User: How does a nanobody grip a surface where aromatic rings and a proline lie among many acidic side chains? The target is a DUF4352 domain-containing protein from Clostridium botulinum.

Target sequence: MTLNTPLLVETENGNYNLTIEGARATDNRNEFSEKEVKQVVFLDYTYENVSFDKDDLYIDEYAFQVLDDEGNVLDTYPVYDENRTPKDTPVGGKCKASGTFAVPTDSKNLNVTFVRGSQKVAKIIVPIN

Starting nanobody: QVQLVESGGGSVQAGGSLRLSCAASGYLRDIFVMAWFRQAPGKGDERVAVIFIRFRQTNYADSVKGRFTISQDNAKNTVYLQMNSLKPEDTALYYCASSLKWVSVNNMDNWGQGTQVTVSS

Computed backbone of the complex, before any changes:
């Protein structure tokens, strides 16, 4: 998959589009997180429900397996962008969202795998800006 | 607003276990943070355990680390506090709180009424 290019995701319950838009570092920190971080990074994405009609479409951080440049599996981090919150999205709708990841290194990229259940659907390397 | 209903309080002997429940009136994934607090006689409120719902990450007071566990069940829109190895000093009114957005955990949007836990020797 390619940045800013919709990926058509075909499922037994209908179709949707997923677009990875970029990654942004933030200085926001949560004092109650015990994660040691060098960076906190938003992964920005948009999803559009084309015909997925089992339930409203909802895609959050847990749809992504994310590695840093050293291959560390990244945990989520409890800060968020209030303008990019994942929401239930009915057929014909779209949602602008972000996931938040704790990066323990000075990595320059996120290695992102989009996952559905046990299926690895697509991979992309996303520069951190 | 989110309504919170606690249950599971009661009396136990020292060394015993209890599980508290906090049922939310809305979806857990729409809640940013939930927490358990306790108020013992002659003491101020103590934040016991915190869970960041979407992030499934927790924080504990030093006094309960290793003995208490906060967890979430999204299907039941409920957060639990599993309390093991209970001590008389754990005797308190336990109550849960939630916030839909990040604020100080001491300044939560919604509060439950509480459930009493009494630990006897």
């Amino acid at each position: 998959m390619t940045l800013n290019t919709p990926l058509l995701v075909e499922t037994e319950n209908g179709n949707y589009n997923l677009t990875i838009e970029g990654a942004r570092a933030t200085d926001n920190r949560n004092e109650f997180s015990e994660k040691e971080v060098k960076q906190v990074v938003f992964l920005d994405y948009t999803y559009e429900n084309v015909s997925f009609d089992k339930d409203d479409l909802y895609i959050d951080e847990y749809a992504f397996q994310v590695l840093d440049d050293e291959g560390n599996v990244l945990d989520t981090y409890p800060v968020y962008d209030e303008n990019r919150t994942p929401k239930d999205t009915p057929v014909g709708g779209k949602c602008k969202a972000s996931g938040t990841f704790a990066v323990p290194t000075d990595s320059k990229n996120l290695n992102v795998t989009f996952v559905r259940g046990s299926q690895k659907v697509a991979k992309i390397i996303v520069p951190i800006n | 607003q989110v309504q919170l209903v606690e249950s599971g309080g009661g009396s136990v002997q020292a060394g015993g276990s209890l599980r508290l429940s906090c049922a939310a009136s809305g979806y857990l994934r729409d809640i940013f943070v939930m927490a358990w607090f306790r108020q013992a006689p002659g003491k101020g409120d103590e934040r016991v355990a915190v869970i960041f719902i979407r992030f499934r990450q927790t924080n504990y007071a030093d006094s309960v680390k290793g003995r208490f566990t906060i967890s979430q069940d999204n299907a039941k829109n409920t957060v639990y506090l599993q309390m093991n190895s209970l001590k008389p000093e754990d005797t308190a009114l336990y109550y849960c709180a939630s916030s839909l957005k990040w604020v100080s955990v001491n300044n939560m949007d919604n509060w439950g009424q509480g459930t009493q836990v009494t630990v006897s020797s």

Advisor: It has to cover exposed nonpolar surface while giving nearby charges a partner or leaving them in water. All structures and binding outcomes here are computed, not measured. Numbering runs sequentially along each chain, with no antibody scheme.

User: Binder F32 in CDR1 rests on target P78 and Y80. Binder R54 in CDR2 forms a salt bridge with target E61, lies against P86 and makes a backbone hydrogen bond to Y62. Is F32M/R54L predicted to be the better binder?

Advisor: No, it is predicted to be far worse, with no reliable bound arrangement. A ring and a charge disappear together, so neither swap can be blamed alone.

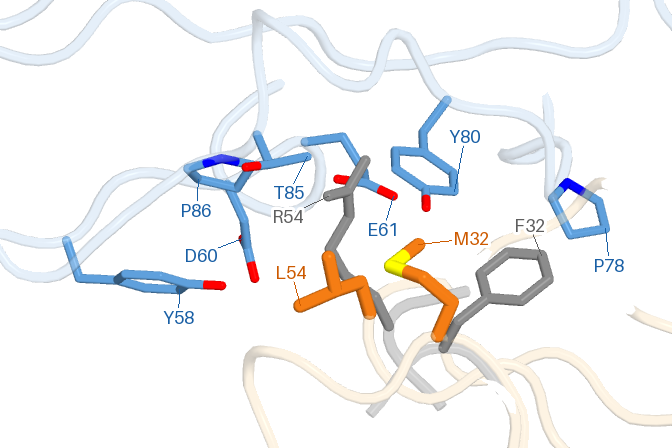
F32M/R54L near target E61, P78, Y80 and P86, with old side chains gray, new ones orange and target residues blue. Here and below, any dashes link polar atoms that lie close in one sampled model; the description keeps to bonds found in a majority of the models.

User: Binder F55 in CDR2 lies against target Y77 and P78, with backbone hydrogen bonds to Y62 and T76. Does F55K weaken the predicted interaction?

Advisor: Yes. The lysine pairs with target E61 and hydrogen-bonds to T100, but the T76 bond goes. Binder R54 loses E61 and P86, and binder F32 loses P78. The new polar contacts probably cannot repay the lost ring and disturbed neighbours.

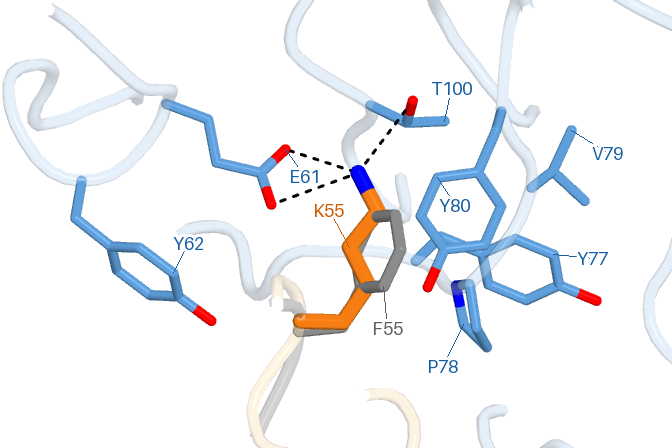
F55K with target E61, Y77, P78 and T100.

User: Binder R29 in CDR1 leans on target Y58 and forms a salt bridge with D88. Is R29E predicted to bind more strongly?

Advisor: No, it appears to bind far more weakly. The glutamate finds no stable contact, and binder W102 loses target N30. Reversing the charge removes the bridge and probably adds repulsion from D88.

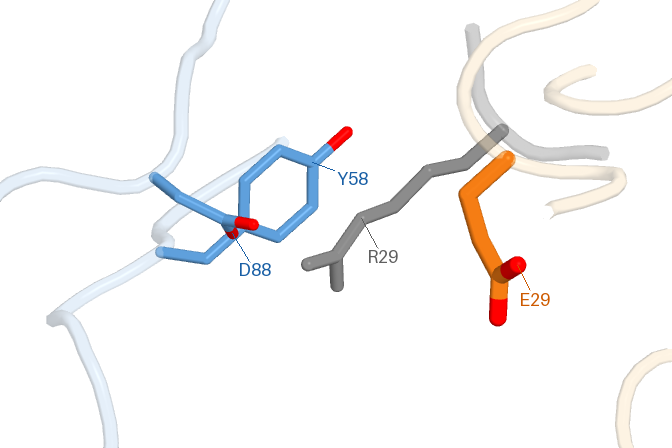
R29E with target Y58 and D88.

User: Binder Q57 in CDR2 hydrogen-bonds to target T76, including its backbone. Is Q57D predicted to be better, worse or a tie?

Advisor: Better. The aspartate trades T76 for a hydrogen bond to target S33, a salt bridge with K35 and contact with P78. A short acid seems to suit this positive spot on an acidic target. Q57D becomes the best design so far, and the next candidates build on it.

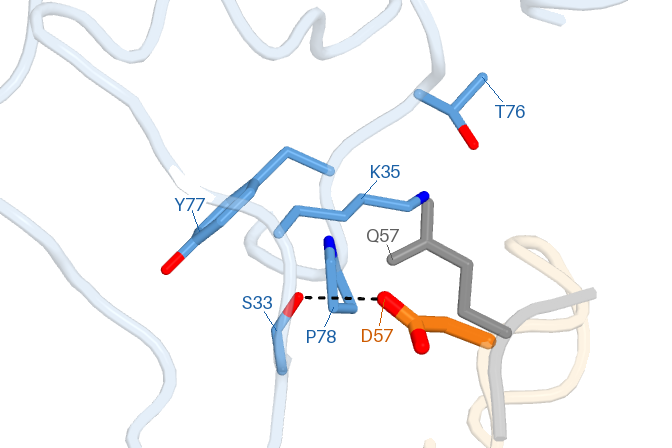
Q57D with target S33, K35, T76 and P78.

User: Binder K101 in CDR3 only grazes target Y80 and E82. Is K101R expected to harm binding?

Advisor: No, it is predicted to be neutral and is not kept. The arginine merely brushes Y80, so exchanging these positive side chains probably changes little.

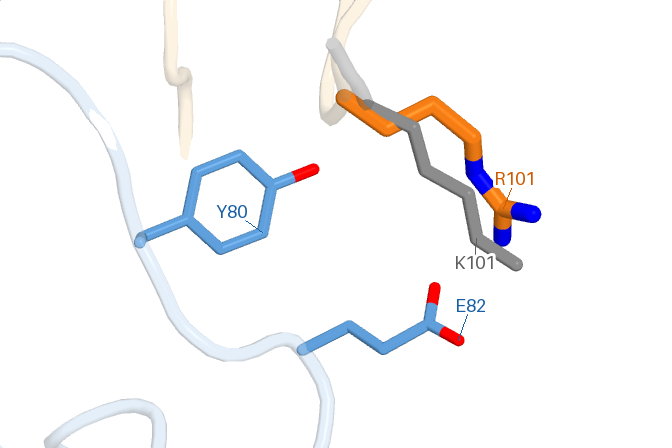
K101R with target Y80 and E82.

User: Binder R54 still contacts target E61, P86 and Y62. Is R54N predicted to be the better binder?

Advisor: No, it is predicted to be comparable, so arginine stays. Asparagine loses E61 and P86 but keeps the backbone bond to Y62, while binder D57 settles against target K35. The E61 bridge seems dispensable, perhaps because pairing exposed charges barely repays their lost hydration.

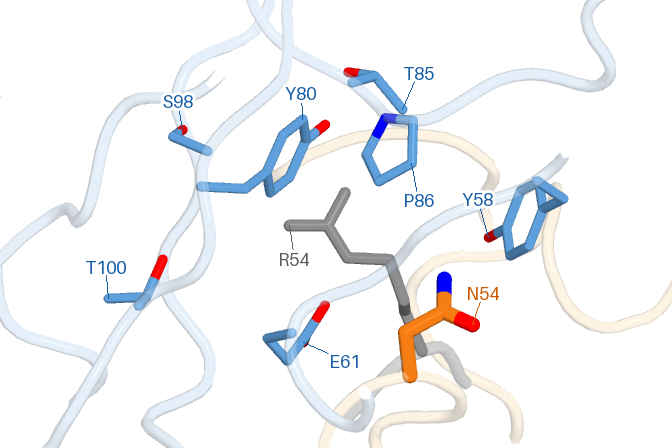
R54N with target E61, Y80 and P86.

User: Binder F55 covers target Y77 and P78, and V105 in CDR3 touches target F32. Does F55N/V105H weaken the predicted interaction?

Advisor: Yes, severely, and no dependable complex emerges. Both nonpolar contacts become more polar, which may explain it, though their shares cannot be separated.

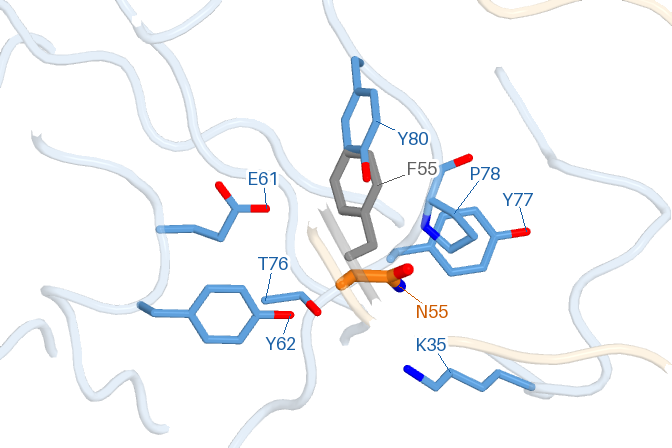
F55N from this pair, with target Y62, Y77 and P78.

User: Binder N107 in CDR3 has no lasting contact with the target. Is N107D predicted to bind more strongly?

Advisor: No, it appears comparable and is set aside. Binder D57 gains some packing on target K35, but the new aspartate has no partner, which probably explains the indifference.

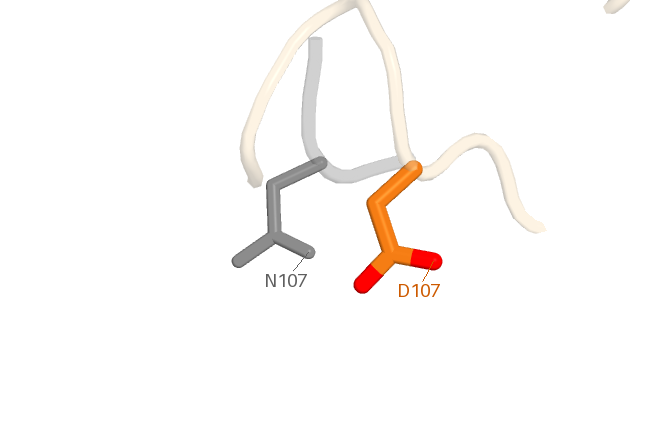
N107D, with no target residue close enough to draw.

User: Take binder R54, beside target E61 and P86, and V105, against target F32. How would you tag the prediction for R54Y/V105Y?

Advisor: Far worse, with no trustworthy placement on the target. Bulky rings may crowd either site. Position 54 accepts asparagine, but that says little about tyrosine, so the cause stays unresolved.

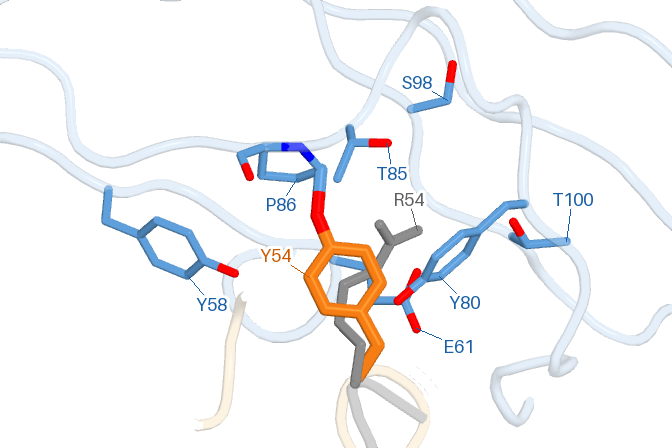
R54Y from this pair, with target Y58, E61 and P86.

User: Binder F52 in CDR2 nestles against target N30, F32 and P78. Is F52R predicted to be deleterious?

Advisor: Yes, strongly, and the modelled complex becomes unreliable. This largely nonpolar spot probably needs a ring's broad face and suits a charge poorly.

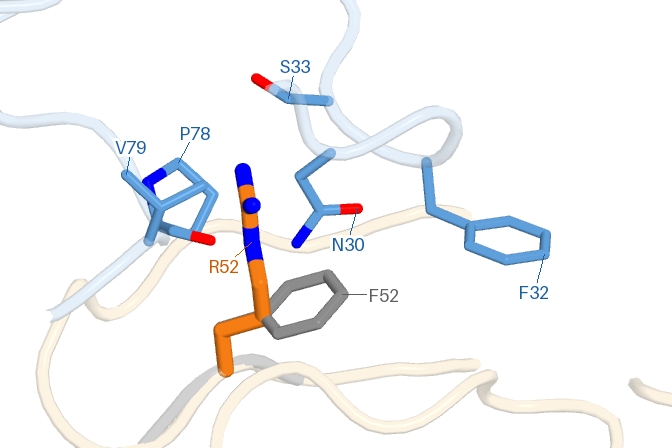
F52R laid onto the earlier design's pose, with target N30, F32 and P78.

User: At that same ring, against target N30, F32 and P78, is the uncharged F52N predicted to be the better binder?

Advisor: No, it is predicted to be far worse, again without a convincing pose. Charge alone cannot explain both results, so the likely common cause is lost hydrophobic packing.

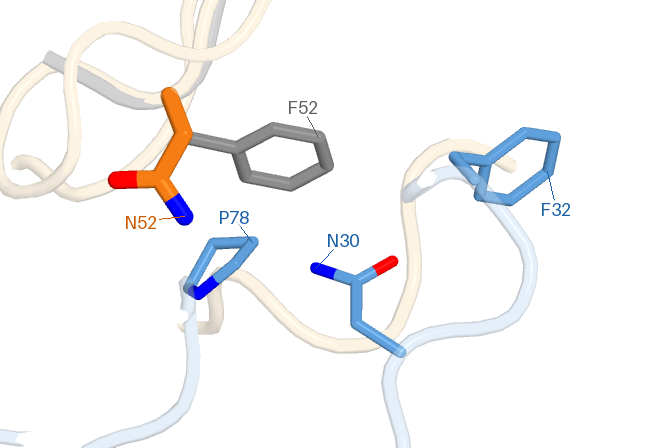
F52N laid onto the earlier design's pose, with target N30, F32 and P78.

User: Binder R29 holds target Y58 and D88, and F55 covers Y77 and P78. Does R29T/F55M weaken the predicted interaction?

Advisor: Yes, greatly, leaving no credible binding mode. Threonine cannot make the D88 salt bridge, and methionine is nonpolar but lacks a flat ring. Either loss could be responsible.

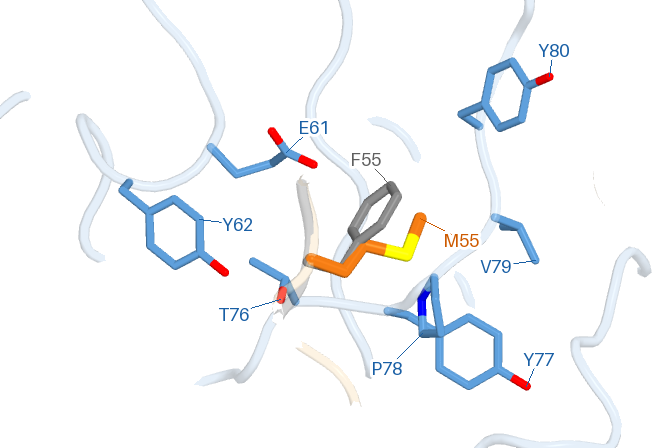
F55M from this pair, laid onto the earlier design's pose, with target Y62, Y77 and P78.

User: Binder D30 in CDR1 has no steady partner, and R56 in CDR2 now only skims target Y62. Is D30N/R56D predicted to bind more strongly?

Advisor: Yes, it appears to. Neither new side chain gains a contact, although binder W102 picks up packing on target F32. The contacts do not clearly explain the gain, and neither swap can be credited alone. Both join Q57D in the best design so far.

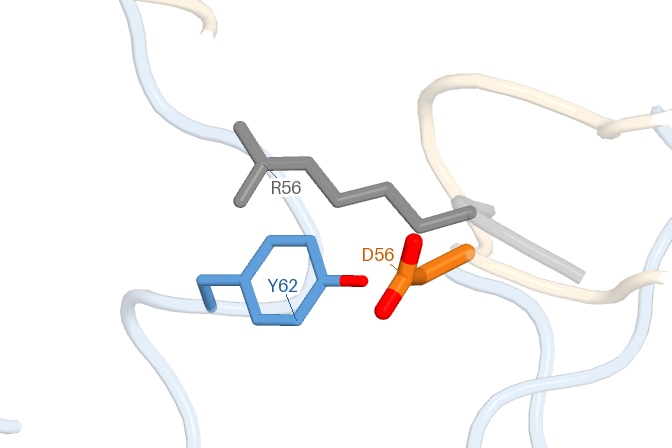
R56D from this pair, with target Y62.

User: Binder R29 still lies on target Y58 and pairs with D88. Is R29N predicted to be better, worse or a tie?

Advisor: Far worse, with no well-defined complex. Asparagine is neutral, so repulsion cannot be the whole story at this position. Every replacement tried lacks arginine's reach and positive charge, which probably anchor CDR1.

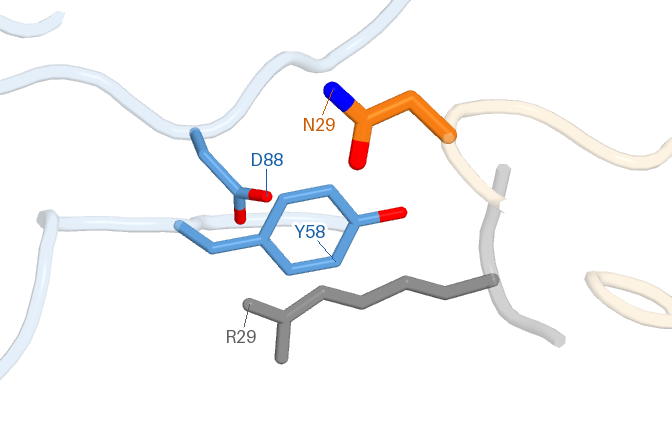
R29N laid onto the earlier design's pose, with target Y58 and D88.

User: Binder Y27 in CDR1 hardly reaches target D88. Is Y27F expected to harm binding?

Advisor: No, it is predicted to be neutral, and tyrosine stays. Phenylalanine is just as marginal at D88, while binder W102 shifts its packing from target F32 to Y80. The hydroxyl seems to contribute little.

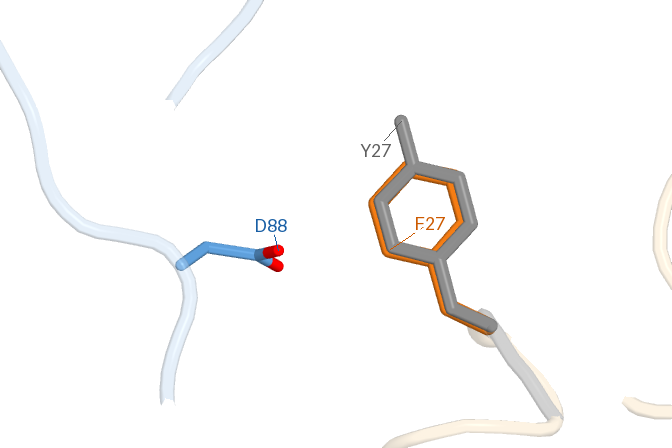
Y27F with target D88.

User: With binder Y27 still only brushing target D88, is Y27R predicted to be the better binder?

Advisor: Yes, it is predicted to be better and is kept. The arginine forms a salt bridge with target D55. Its length and charge probably turn a nearly idle position into another attachment to the acidic loops.

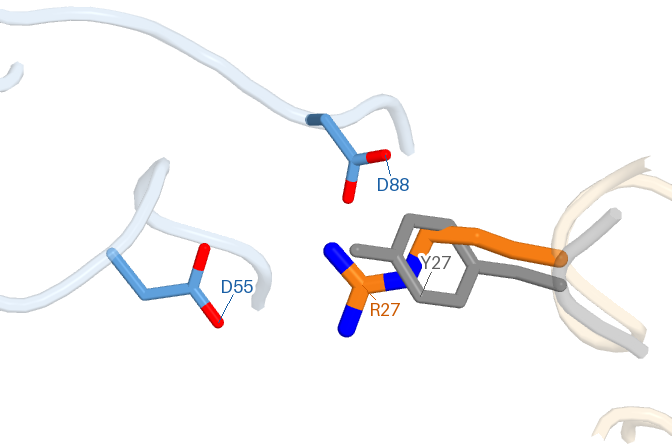
Y27R with target D55 and D88.

User: Which design is best overall?

Advisor: The one carrying Y27R/D30N/R56D/Q57D. It is predicted to bind far better than the starting nanobody, with a confidently modelled interface.

Final sequence: QVQLVESGGGSVQAGGSLRLSCAASGRLRNIFVMAWFRQAPGKGDERVAVIFIRFDDTNYADSVKGRFTISQDNAKNTVYLQMNSLKPEDTALYYCASSLKWVSVNNMDNWGQGTQVTVSS

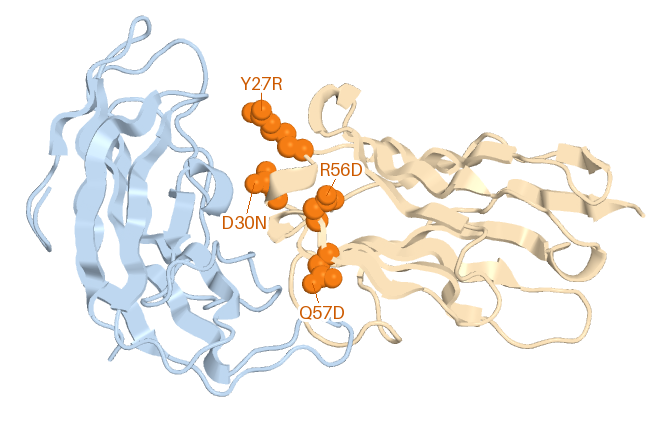
The whole final complex, with the target pale blue, the binder pale orange and side chains that differ from the start as orange spheres.

User: What does this target want from a binder?

Advisor: The predictions favor a nonpolar centre with well-placed charges around it. Binder F52 and F55 supply rings against target F32, Y77 and P78. Binder F32, W102 and V105 extend that packing over target F32, P78 and Y80, though none is tested by a swap of its own.

Around this centre, they favor arginine at binder position 29 for target Y58 and D88, arginine at 27 for target D55, and aspartate at 57 for target S33 and K35. Binder D30N/R56D is favored only as a pair. Binder positions 54, 101 and 107 tolerate the single swaps tried, so not every modelled salt bridge is essential.

The changes to avoid, by these predictions, are removing binder R29 and replacing the rings at 52 or 55 with polar or charged side chains, even when that creates a new salt bridge.